# Designing a Binder for a MarR Family Regulator

Target sequence, a DNA-binding MarR family transcriptional regulator from Micrococcales (possibly one domain of it): MTNAREMDDRENAVWRGFVSATQQLVSSLDKQLVQDAQLSGPEHAVLTALAEHAEQSDTLVRARDLGLSLGWDRSRLSHLLKRMEARGLLERTSCPSDARGLDVQITAAGLEAVQQASSGYAEFVRTHFFDVLTPQEQDALASVSRKIKSTLEPQCDSEAGAA
Starting binder sequence, a 74-residue minibinder: QREFDRFFRIALRLLRRSSRAFRKALKRADSRGERREIRREARNAFRQFILLLRSAGKDPKEFEDIQKDFFKNN

Folding the sequences together gives this model.
Amino acid sequence: MTNAREMDDRENAVWRGFVSATQQLVSSLDKQLVQDAQLSGPEHAVLTALAEHAEQSDTLVRARDLGLSLGWDRSRLSHLLKRMEARGLLERTSCPSDARGLDVQITAAGLEAVQQASSGYAEFVRTHFFDVLTPQEQDALASVSRKIKSTLEPQCDSEAGAA
Amino acid sequence: QREFDRFFRIALRLLRRSSRAFRKALKRADSRGERREIRREARNAFRQFILLLRSAGKDPKEFEDIQKDFFKNN
């Protein structure tokens, strides 16, 4: 009978390798984004999502929907949006259909920051992710990403991340 | 270079959205001072988009035409 709480040496190595590679990739990308556009990774993610929405739709983005799409809790997103608004990268306005809700729109300055980051971002992802992976590995990662995310729900900040 | 075409398209859509939002705000405004403030905010927003295009080496004429139309039809 297997003890479901224990991982063997191979499973531990796979897990630690995945965690450390992801952390290093994100940390290195953050440095690239700061260097190229004075954006943190989270700021870049928000602005990219807003720019993509603006490309496809004339509607504004609800802050709640933005948080859900990014997988972030409401409190974290709210604090980040406030700081980004103070920097002039985006604007928040009261939602007409719900006075307690907020709509978010990227500004000209926010769009410029995304544009300034775009070539360095693409080169980084090409160099450190796609160029080191086979097409089979890329397909496997897409599958793995879907499977892992399906077991996790976007959560409020009150839920502790327990290992 | 192809990134500039996507960038230009997004900026134009954002400017048009802003123009509509400012028109709605002007319709709701109850005083001359409030309308003046909204017009000042609009002027600044249009100027920021136009400067953005010029700094990227793009012809801002379409944006300037939208600006002219906005202030002509307050």

## The starting interface

MarR family proteins are bacterial and archaeal regulators that bind DNA to control transcription. The site here is built from two target helices, Ala51 to Gln56 and Ala108 to Ser119, with a loop (Ser57 to Leu60) and strand residues Gln105 and Ile106 beside them.

The binder's first helix covers most of this surface. Its Arg6, Arg9, Arg13 and Arg20 pair with the target's acidic Glu55 and Asp58, Arg17 reaches the loop and Gln105, and Phe7, Ile10 and Leu14 supply greasy contacts. The second helix adds Phe49 and Leu52 against Ala108 and Glu112.

Structures and outcomes alike are computed: every change in binding below is a prediction, not a measurement. Each design modifies the running best, and its replacements are carried forward only if it is predicted to bind better.

## The acidic corner and the second helix

Q: Arg13 to His comes with Ser55 to Tyr. Binder Arg13 forms a salt bridge with target Asp58, hydrogen-bonds to the backbone of Ala54 and packs on Ala54 and Ser57, while Ser55 only grazes Glu112. What does the pair do?

A: Predicted affinity decreases, so the starting design remains the running best. The model does not settle on a reliable pose, leaving no new contacts to read. One plausible cost is that histidine, smaller and often uncharged, is a weaker partner for Asp58 than arginine.

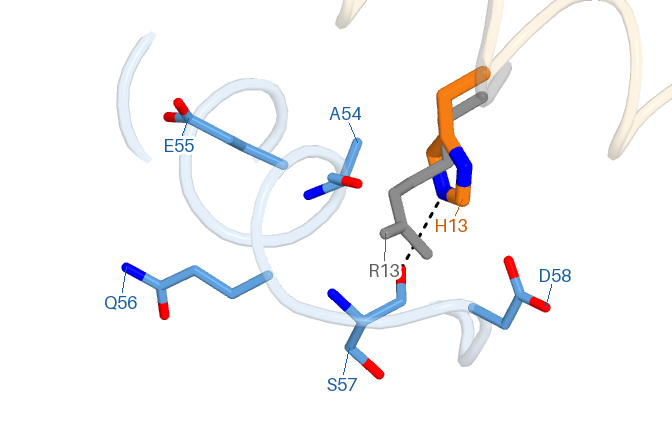
Close-up of Arg13 to His near target residues Ala54, Glu55, Gln56, Ser57 and Asp58, with the old side chain gray, the new one orange and the target blue. The close-ups each come from a single predicted structure, whose polar contacts are dashed; the description keeps to bonds found in a majority of the models.

Q: Glu41 to Lys and Gln48 to Asp both fall on the binder's second helix. Glu41 has no steady contact with the target, and Gln48 only brushes Ala108. Can such peripheral positions matter?

A: Predicted affinity increases, and both replacements join the running best. Yet Lys41 still touches nothing steadily, and Asp48 is as marginal against Ala108 as glutamine was. The contacts do not explain the gain.

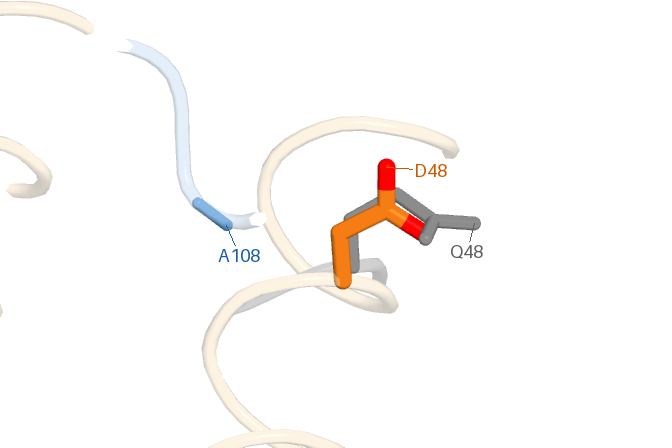
Close-up of Gln48 to Asp beside target residue Ala108.

## Along the first helix

Q: Phe4 to Asn is combined with Arg17 to Lys. Phe4 packs on target Gln115. Arg17 hydrogen-bonds to Gln105 and to the backbone of Ser57, Asp58 and Thr59, and packs on Asp58 and Leu60. How much is lost?

A: Very little: the design is predicted to be tolerated, with no clear change, and the running best stands. Asn4 barely meets Gln115, and Lys17 keeps its packing but only the hydrogen bond to the Thr59 backbone. Lysine's retained positive charge beside Asp58 may help to explain the tolerance.

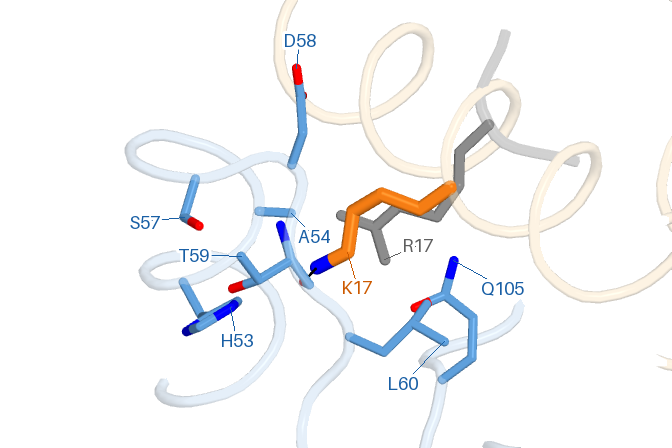
Close-up of Arg17 to Lys with target residues His53, Ala54, Ser57, Asp58, Thr59, Leu60 and Gln105.

Q: Three replacements arrive together: Phe4 to Ile, Ile10 to Phe and Leu52 to Glu. Phe4 packs on Gln115, Ile10 nestles against Ala51, Glu55 and Leu111, and Leu52 packs on Leu111 and Glu112. Does the site accept them?

A: The combination is predicted to be severely damaging, and the running best is unchanged. No dependable pose emerges. Glu52 would put a negative charge near the target's own Glu112, a likely source of repulsion, though the three effects cannot be separated.

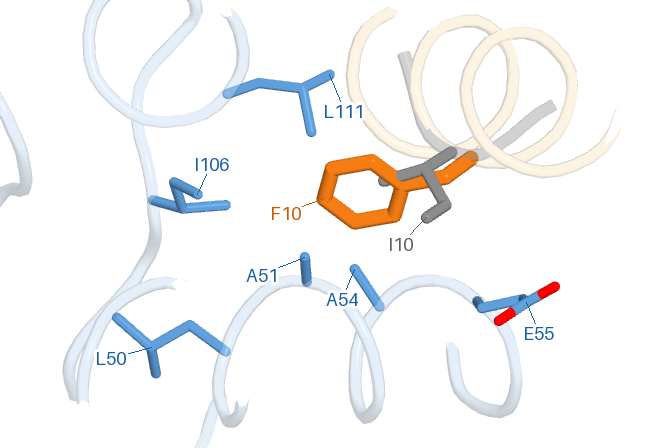
Close-up of Ile10 to Phe, with the variant laid onto the earlier design's pose, near target residues Leu50, Ala51, Ala54, Glu55, Ile106 and Leu111.

Q: Phe7 to Gln, Arg13 to Lys and Phe49 to Leu touch three separate contacts. Phe7 packs on Leu111, Val114 and Gln115, Arg13 binds Asp58 and the Ala54 backbone, and Phe49 packs on Ala108. What is the combined effect?

A: Predicted affinity decreases, and none of the three is kept. The binding pose is again too uncertain to interpret. Polar glutamine is a poor match for the greasy surface at Leu111 and Val114, which may account for part of the loss.

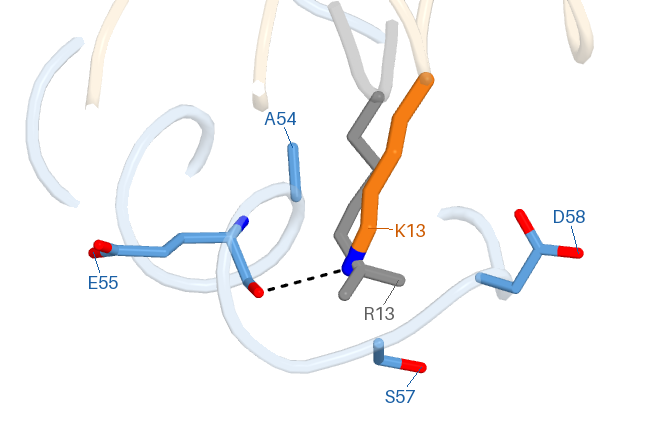
Close-up of Arg13 to Lys near target residues Ala54, Glu55, Ser57 and Asp58.

Q: Ile10 to Leu is a mild change, but it comes with Arg17 to Glu and Leu52 to Lys. Ile10 packs on Ala51, Glu55 and Leu111, Arg17 holds the loop and Gln105, and Leu52 packs on Leu111 and Glu112. Where does this leave the design?

A: Far behind the running best, with a large predicted loss of affinity and no trustworthy pose. Glu17 reverses the charge near target Asp58, so repulsion is a reasonable suspect, but the other two replacements may contribute.

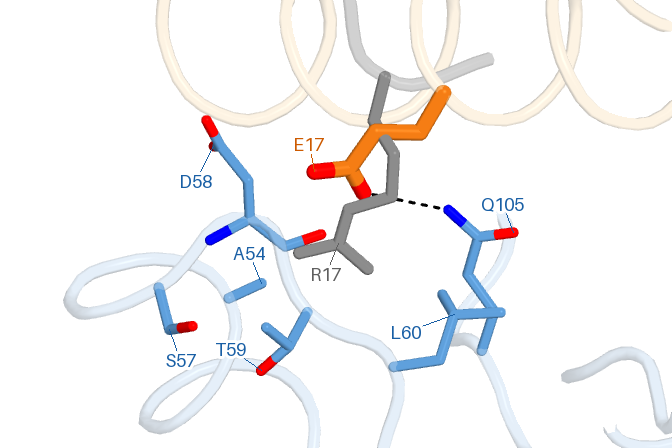
Close-up of Arg17 to Glu with target residues Ala54, Ser57, Asp58, Thr59, Leu60 and Gln105.

## The strand side, around Gln105

Q: Leu15 to Ile, Ser18 to Arg and Ala21 to Gln lie further along the first helix. Ser18 hydrogen-bonds to target Gln105, while Leu15 and Ala21 have no steady contact. Is there anything to gain here?

A: A great deal: the trio is predicted to be strongly advantageous, and all three replacements are carried forward. Arg18 now forms a salt bridge with Glu91, and Gln21 hydrogen-bonds to Gln105, while Ile15 still contacts nothing steadily. The new charge pairing and polar contact probably contribute, although no variant isolates them.

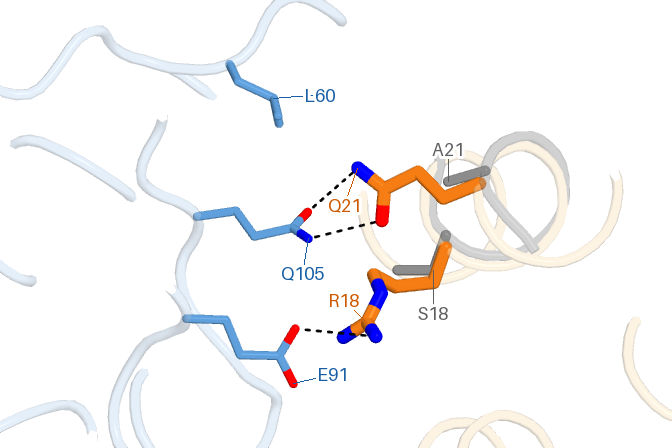
Close-up of Ser18 to Arg and Ala21 to Gln with target residues Leu60, Glu91 and Gln105.

Q: Glu3 to Gln, Ser19 to Asp and Lys58 to Leu sit mostly outside the interface. Glu3 just reaches Ser118, and the other two have no steady contact. Are they neutral?

A: Not according to the model, which predicts weaker binding, so the running best holds. Gln3 lightly touches Gln115 and Ser118. Elsewhere, Arg18 gains a hydrogen bond to the Ile106 backbone and Phe49 packs on Thr107, but Arg17 loses its hydrogen bond to Gln105. With gains and losses mixed, the contacts give no clear cause.

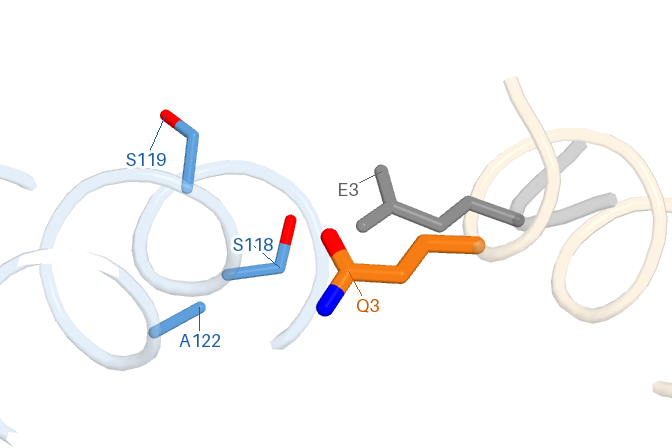
Close-up of Glu3 to Gln near target residues Ser118, Ser119 and Ala122.

## The helix face from Ala108 to Ser118

Q: Phe4 to Leu and Phe7 to Leu are joined by Ser55 to Lys. Phe4 has no steady contact in the running best, Phe7 packs on Leu111 and Gln115, and Ser55 barely reaches Glu112. Do smaller greasy side chains and a new charge suit this face?

A: Predicted affinity increases, and the running best takes on all three. Leu7 keeps both of phenylalanine's contacts, Leu4 touches Gln115 lightly, and Glu3 now hydrogen-bonds to Ser118. Lys55 forms a salt bridge with Glu112, and this pairing of opposite charges is a likely contributor.

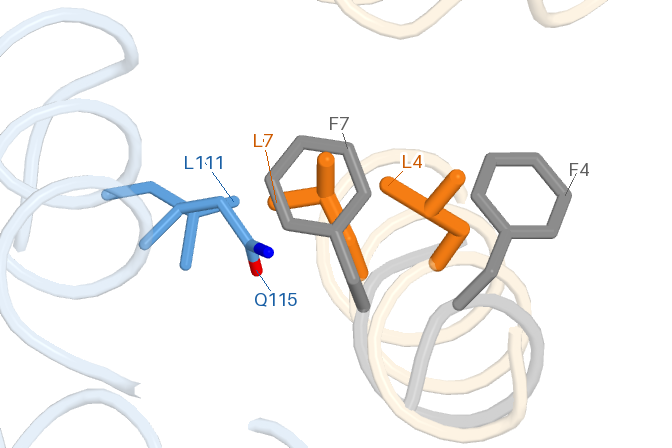
Close-up of Phe7 to Leu and Phe4 to Leu with target residues Leu111 and Gln115.

Q: Asp5 to Glu, Lys27 to Arg and Leu51 to Glu all change binder residues without a steady target contact. Does the prediction move?

A: Hardly at all. The set is predicted to be tolerated, and the running best stays put. None of the new side chains makes a steady contact either, which fits the flat result.

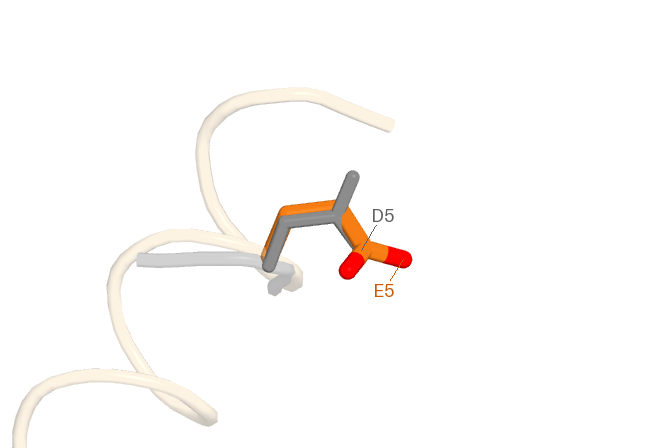
Close-up of Asp5 to Glu, where no target residue is close enough to be drawn.

Q: Ala11 to Tyr, Arg20 to Lys and Phe49 to Tyr bring two extra aromatic hydroxyls and a different basic group. Ala11 lightly touches Leu111, Arg20 lies at the edge of Asp58, and Phe49 packs on Ala108. Does the added bulk help?

A: Predicted affinity drops sharply, and the running best survives. Tyr11 does pack on Leu111, as Leu14 now does, and Tyr49 stays on Ala108. But Leu7 loses Leu111, Glu3 loses Ser118, Arg17 loses Gln105, and Lys20 has no steady contact. Bulky Tyr11 may be crowding its neighbors.

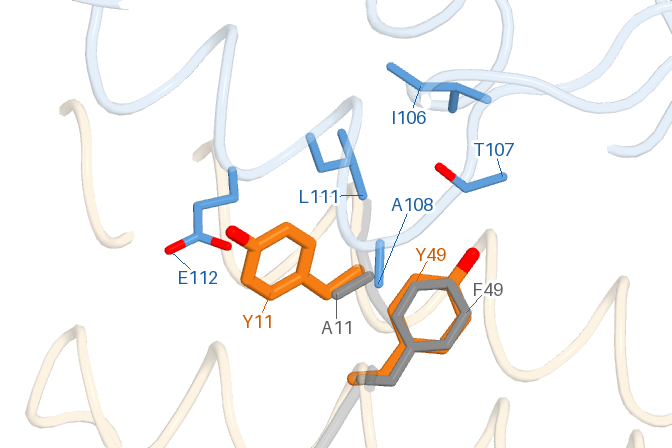
Close-up of Phe49 to Tyr and Ala11 to Tyr near target residues Ile106, Thr107, Ala108, Leu111 and Glu112.

Q: Glu3 to Gln returns, this time with Glu37 to Arg and Arg47 to Asp. Glu3 hydrogen-bonds to Ser118, while the other two have no steady target contact. Is that hydrogen bond essential?

A: Apparently not: predicted affinity is essentially unchanged, and the running best remains. Gln3 loses the bond and only skims Gln115, while Arg37 and Asp47 stay clear of the target. The Ser118 contact may contribute little.

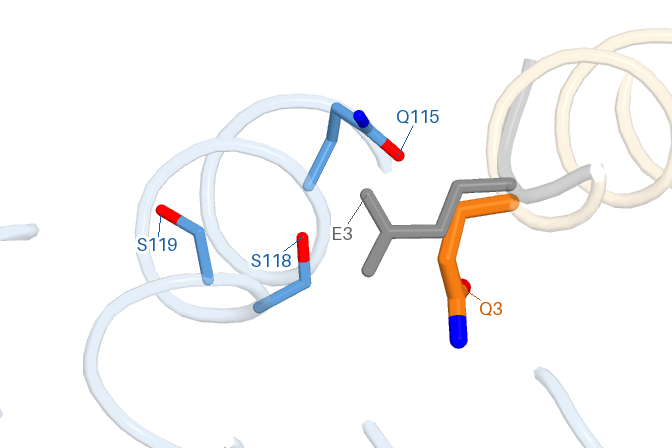
Close-up of Glu3 to Gln with target residues Gln115, Ser118 and Ser119.

Q: Glu3 to Ile, Leu14 to Met and Lys55 to Ile make the binder greasier. Glu3 hydrogen-bonds to Ser118, Leu14 packs on Ala54 and Ile106, and Lys55 holds its salt bridge with Glu112. Can greasy contact compensate?

A: The model says no, predicting a large loss, and the running best is kept. Met14 actually touches more, adding Thr107 and Leu111, and Arg13 gains a hydrogen bond to the Glu55 backbone. However, Ile55 barely meets Glu112, and Leu52 leaves Ala108. Losing the charge at position 55 is a plausible part of the cost.

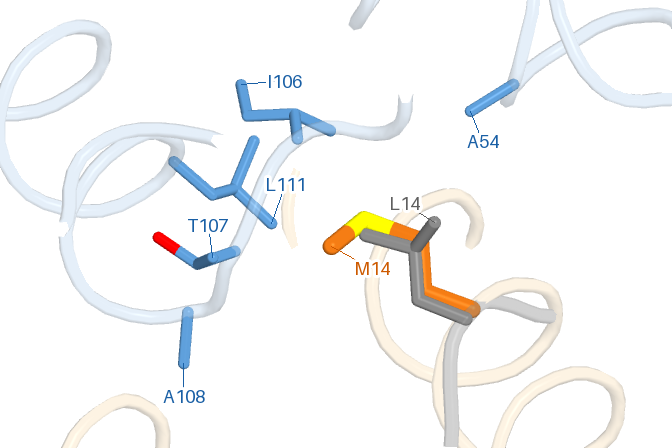
Close-up of Leu14 to Met near target residues Ala54, Ile106, Thr107, Ala108 and Leu111.

## From Glu55 across to Glu112

Q: Arg6 to Leu, Leu7 to Ala and Leu52 to Phe span the interface. Arg6 packs on and forms a salt bridge with Glu55, Leu7 packs on Leu111 and Gln115, and Leu52 packs on Ala108, Leu111 and Glu112. What does this exchange do?

A: It is predicted to be damaging, and the running best is retained. Leu6 still packs on Glu55 but cannot pair with its charge, and Arg9 loses its salt bridge there too. Ala7 barely reaches its old partners, while Phe52 trades Ala108 for Gln115. Lost charge pairing is a likely factor.

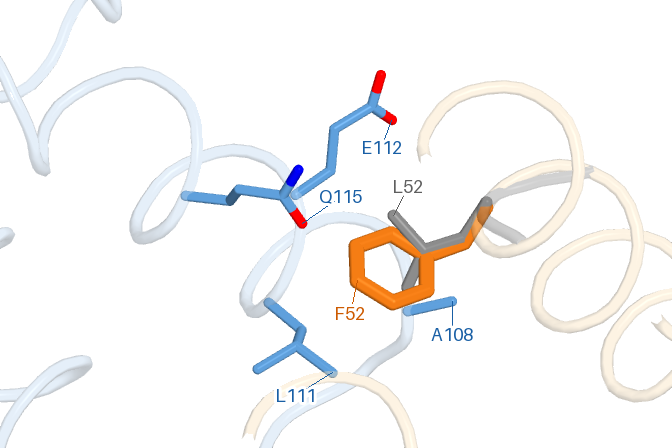
Close-up of Leu52 to Phe with target residues Ala108, Leu111, Glu112 and Gln115.

Q: Arg6 to Lys and Leu7 to Val look conservative, but Ala11 to Glu accompanies them. Arg6 pairs with Glu55, Leu7 packs on Leu111 and Gln115, and Ala11 lightly touches Leu111. Does similar chemistry carry the design?

A: No, predicted affinity falls steeply and the running best is untouched. The model offers no pose firm enough to interpret. Placing charged Glu11 near greasy Leu111 is one possible problem, but the replacements cannot be told apart.

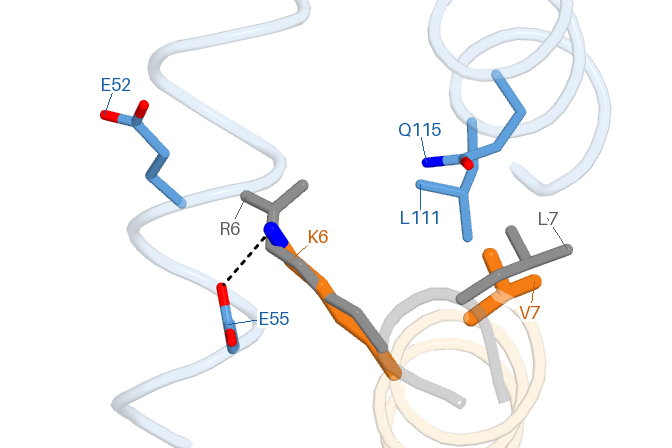
Close-up of Leu7 to Val and Arg6 to Lys near target residues Glu52, Glu55, Leu111 and Gln115.

Q: Glu3 to Leu, Leu4 to Asn and Lys55 to Met alter the edge of the site. Glu3 hydrogen-bonds to Ser118, Leu4 grazes Gln115, and Lys55 pairs with Glu112. Is the edge flexible?

A: Not in this combination, which is predicted to weaken binding, so the running best stays. Leu3 packs on Gln115 and Asn4 still grazes it, but Met55 hardly touches Glu112. Methionine cannot replace lysine's charge, a probable contributor to the loss.

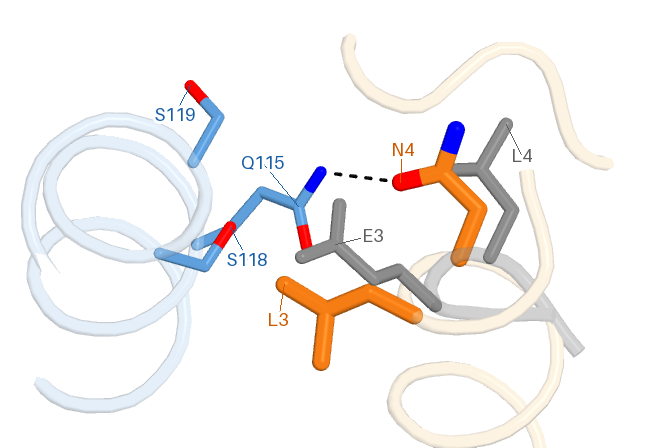
Close-up of Glu3 to Leu and Leu4 to Asn with target residues Gln115, Ser118 and Ser119.

## The overall best design

The best design is the one that gained Leu4, Leu7 and Lys55, on top of Lys41, Asp48, Ile15, Arg18 and Gln21. Its predicted affinity is far better than the starting design's, and its modelled interface is confident.

Final binder sequence: QRELDRLFRIALRLIRRRSRQFRKALKRADSRGERREIRRKARNAFRDFILLLRKAGKDPKEFEDIQKDFFKNN

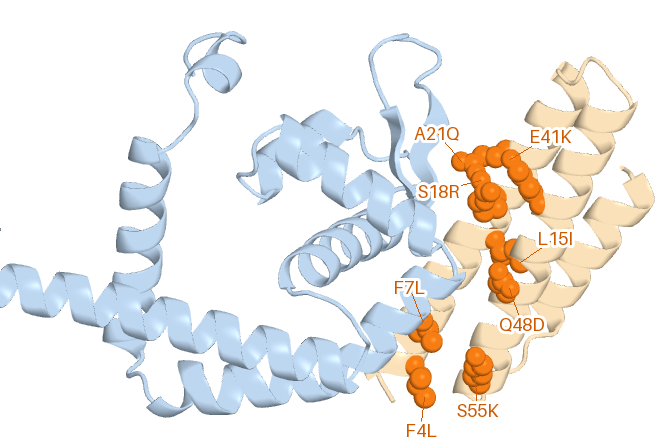
The whole final complex, with the target pale blue, the binder pale orange and the side chains that differ from the start shown as orange spheres.

## What this target wants from a binder

The predictions favor basic side chains facing the target's acidic patches. Arg6 and Arg9 serve Glu55, Arg13 serves Asp58, Arg18 serves Glu91 and Lys55 serves Glu112. Position 55 has the most consistent support: lysine arrives in an improved design, and both uncharged substitutes for it appear in weaker ones. Lysine is tolerated at 17, whereas glutamate there belongs to a much weaker design. At 6 and 13, even lysine appears only in losing combinations, so arginine is the safer choice.

Between these charges, the predictions favor greasy side chains of fitting size: Leu7, Ile10, Leu14, Phe49 and Leu52. Every replacement of Leu7 itself, and every one tried at the other four positions, falls in a weaker design, though always in company. Position 11 seems best left small, since tyrosine and glutamate both appear in steep losses. Gln21 adds a useful-looking polar contact to Gln105.

What to avoid, then, is negative charge near Asp58 or Glu112, bulk or charge at position 11, and the loss of the basic partners. Positions without steady contact are often forgiving, but not reliably so, and the early gain with Lys41 and Asp48 remains unexplained.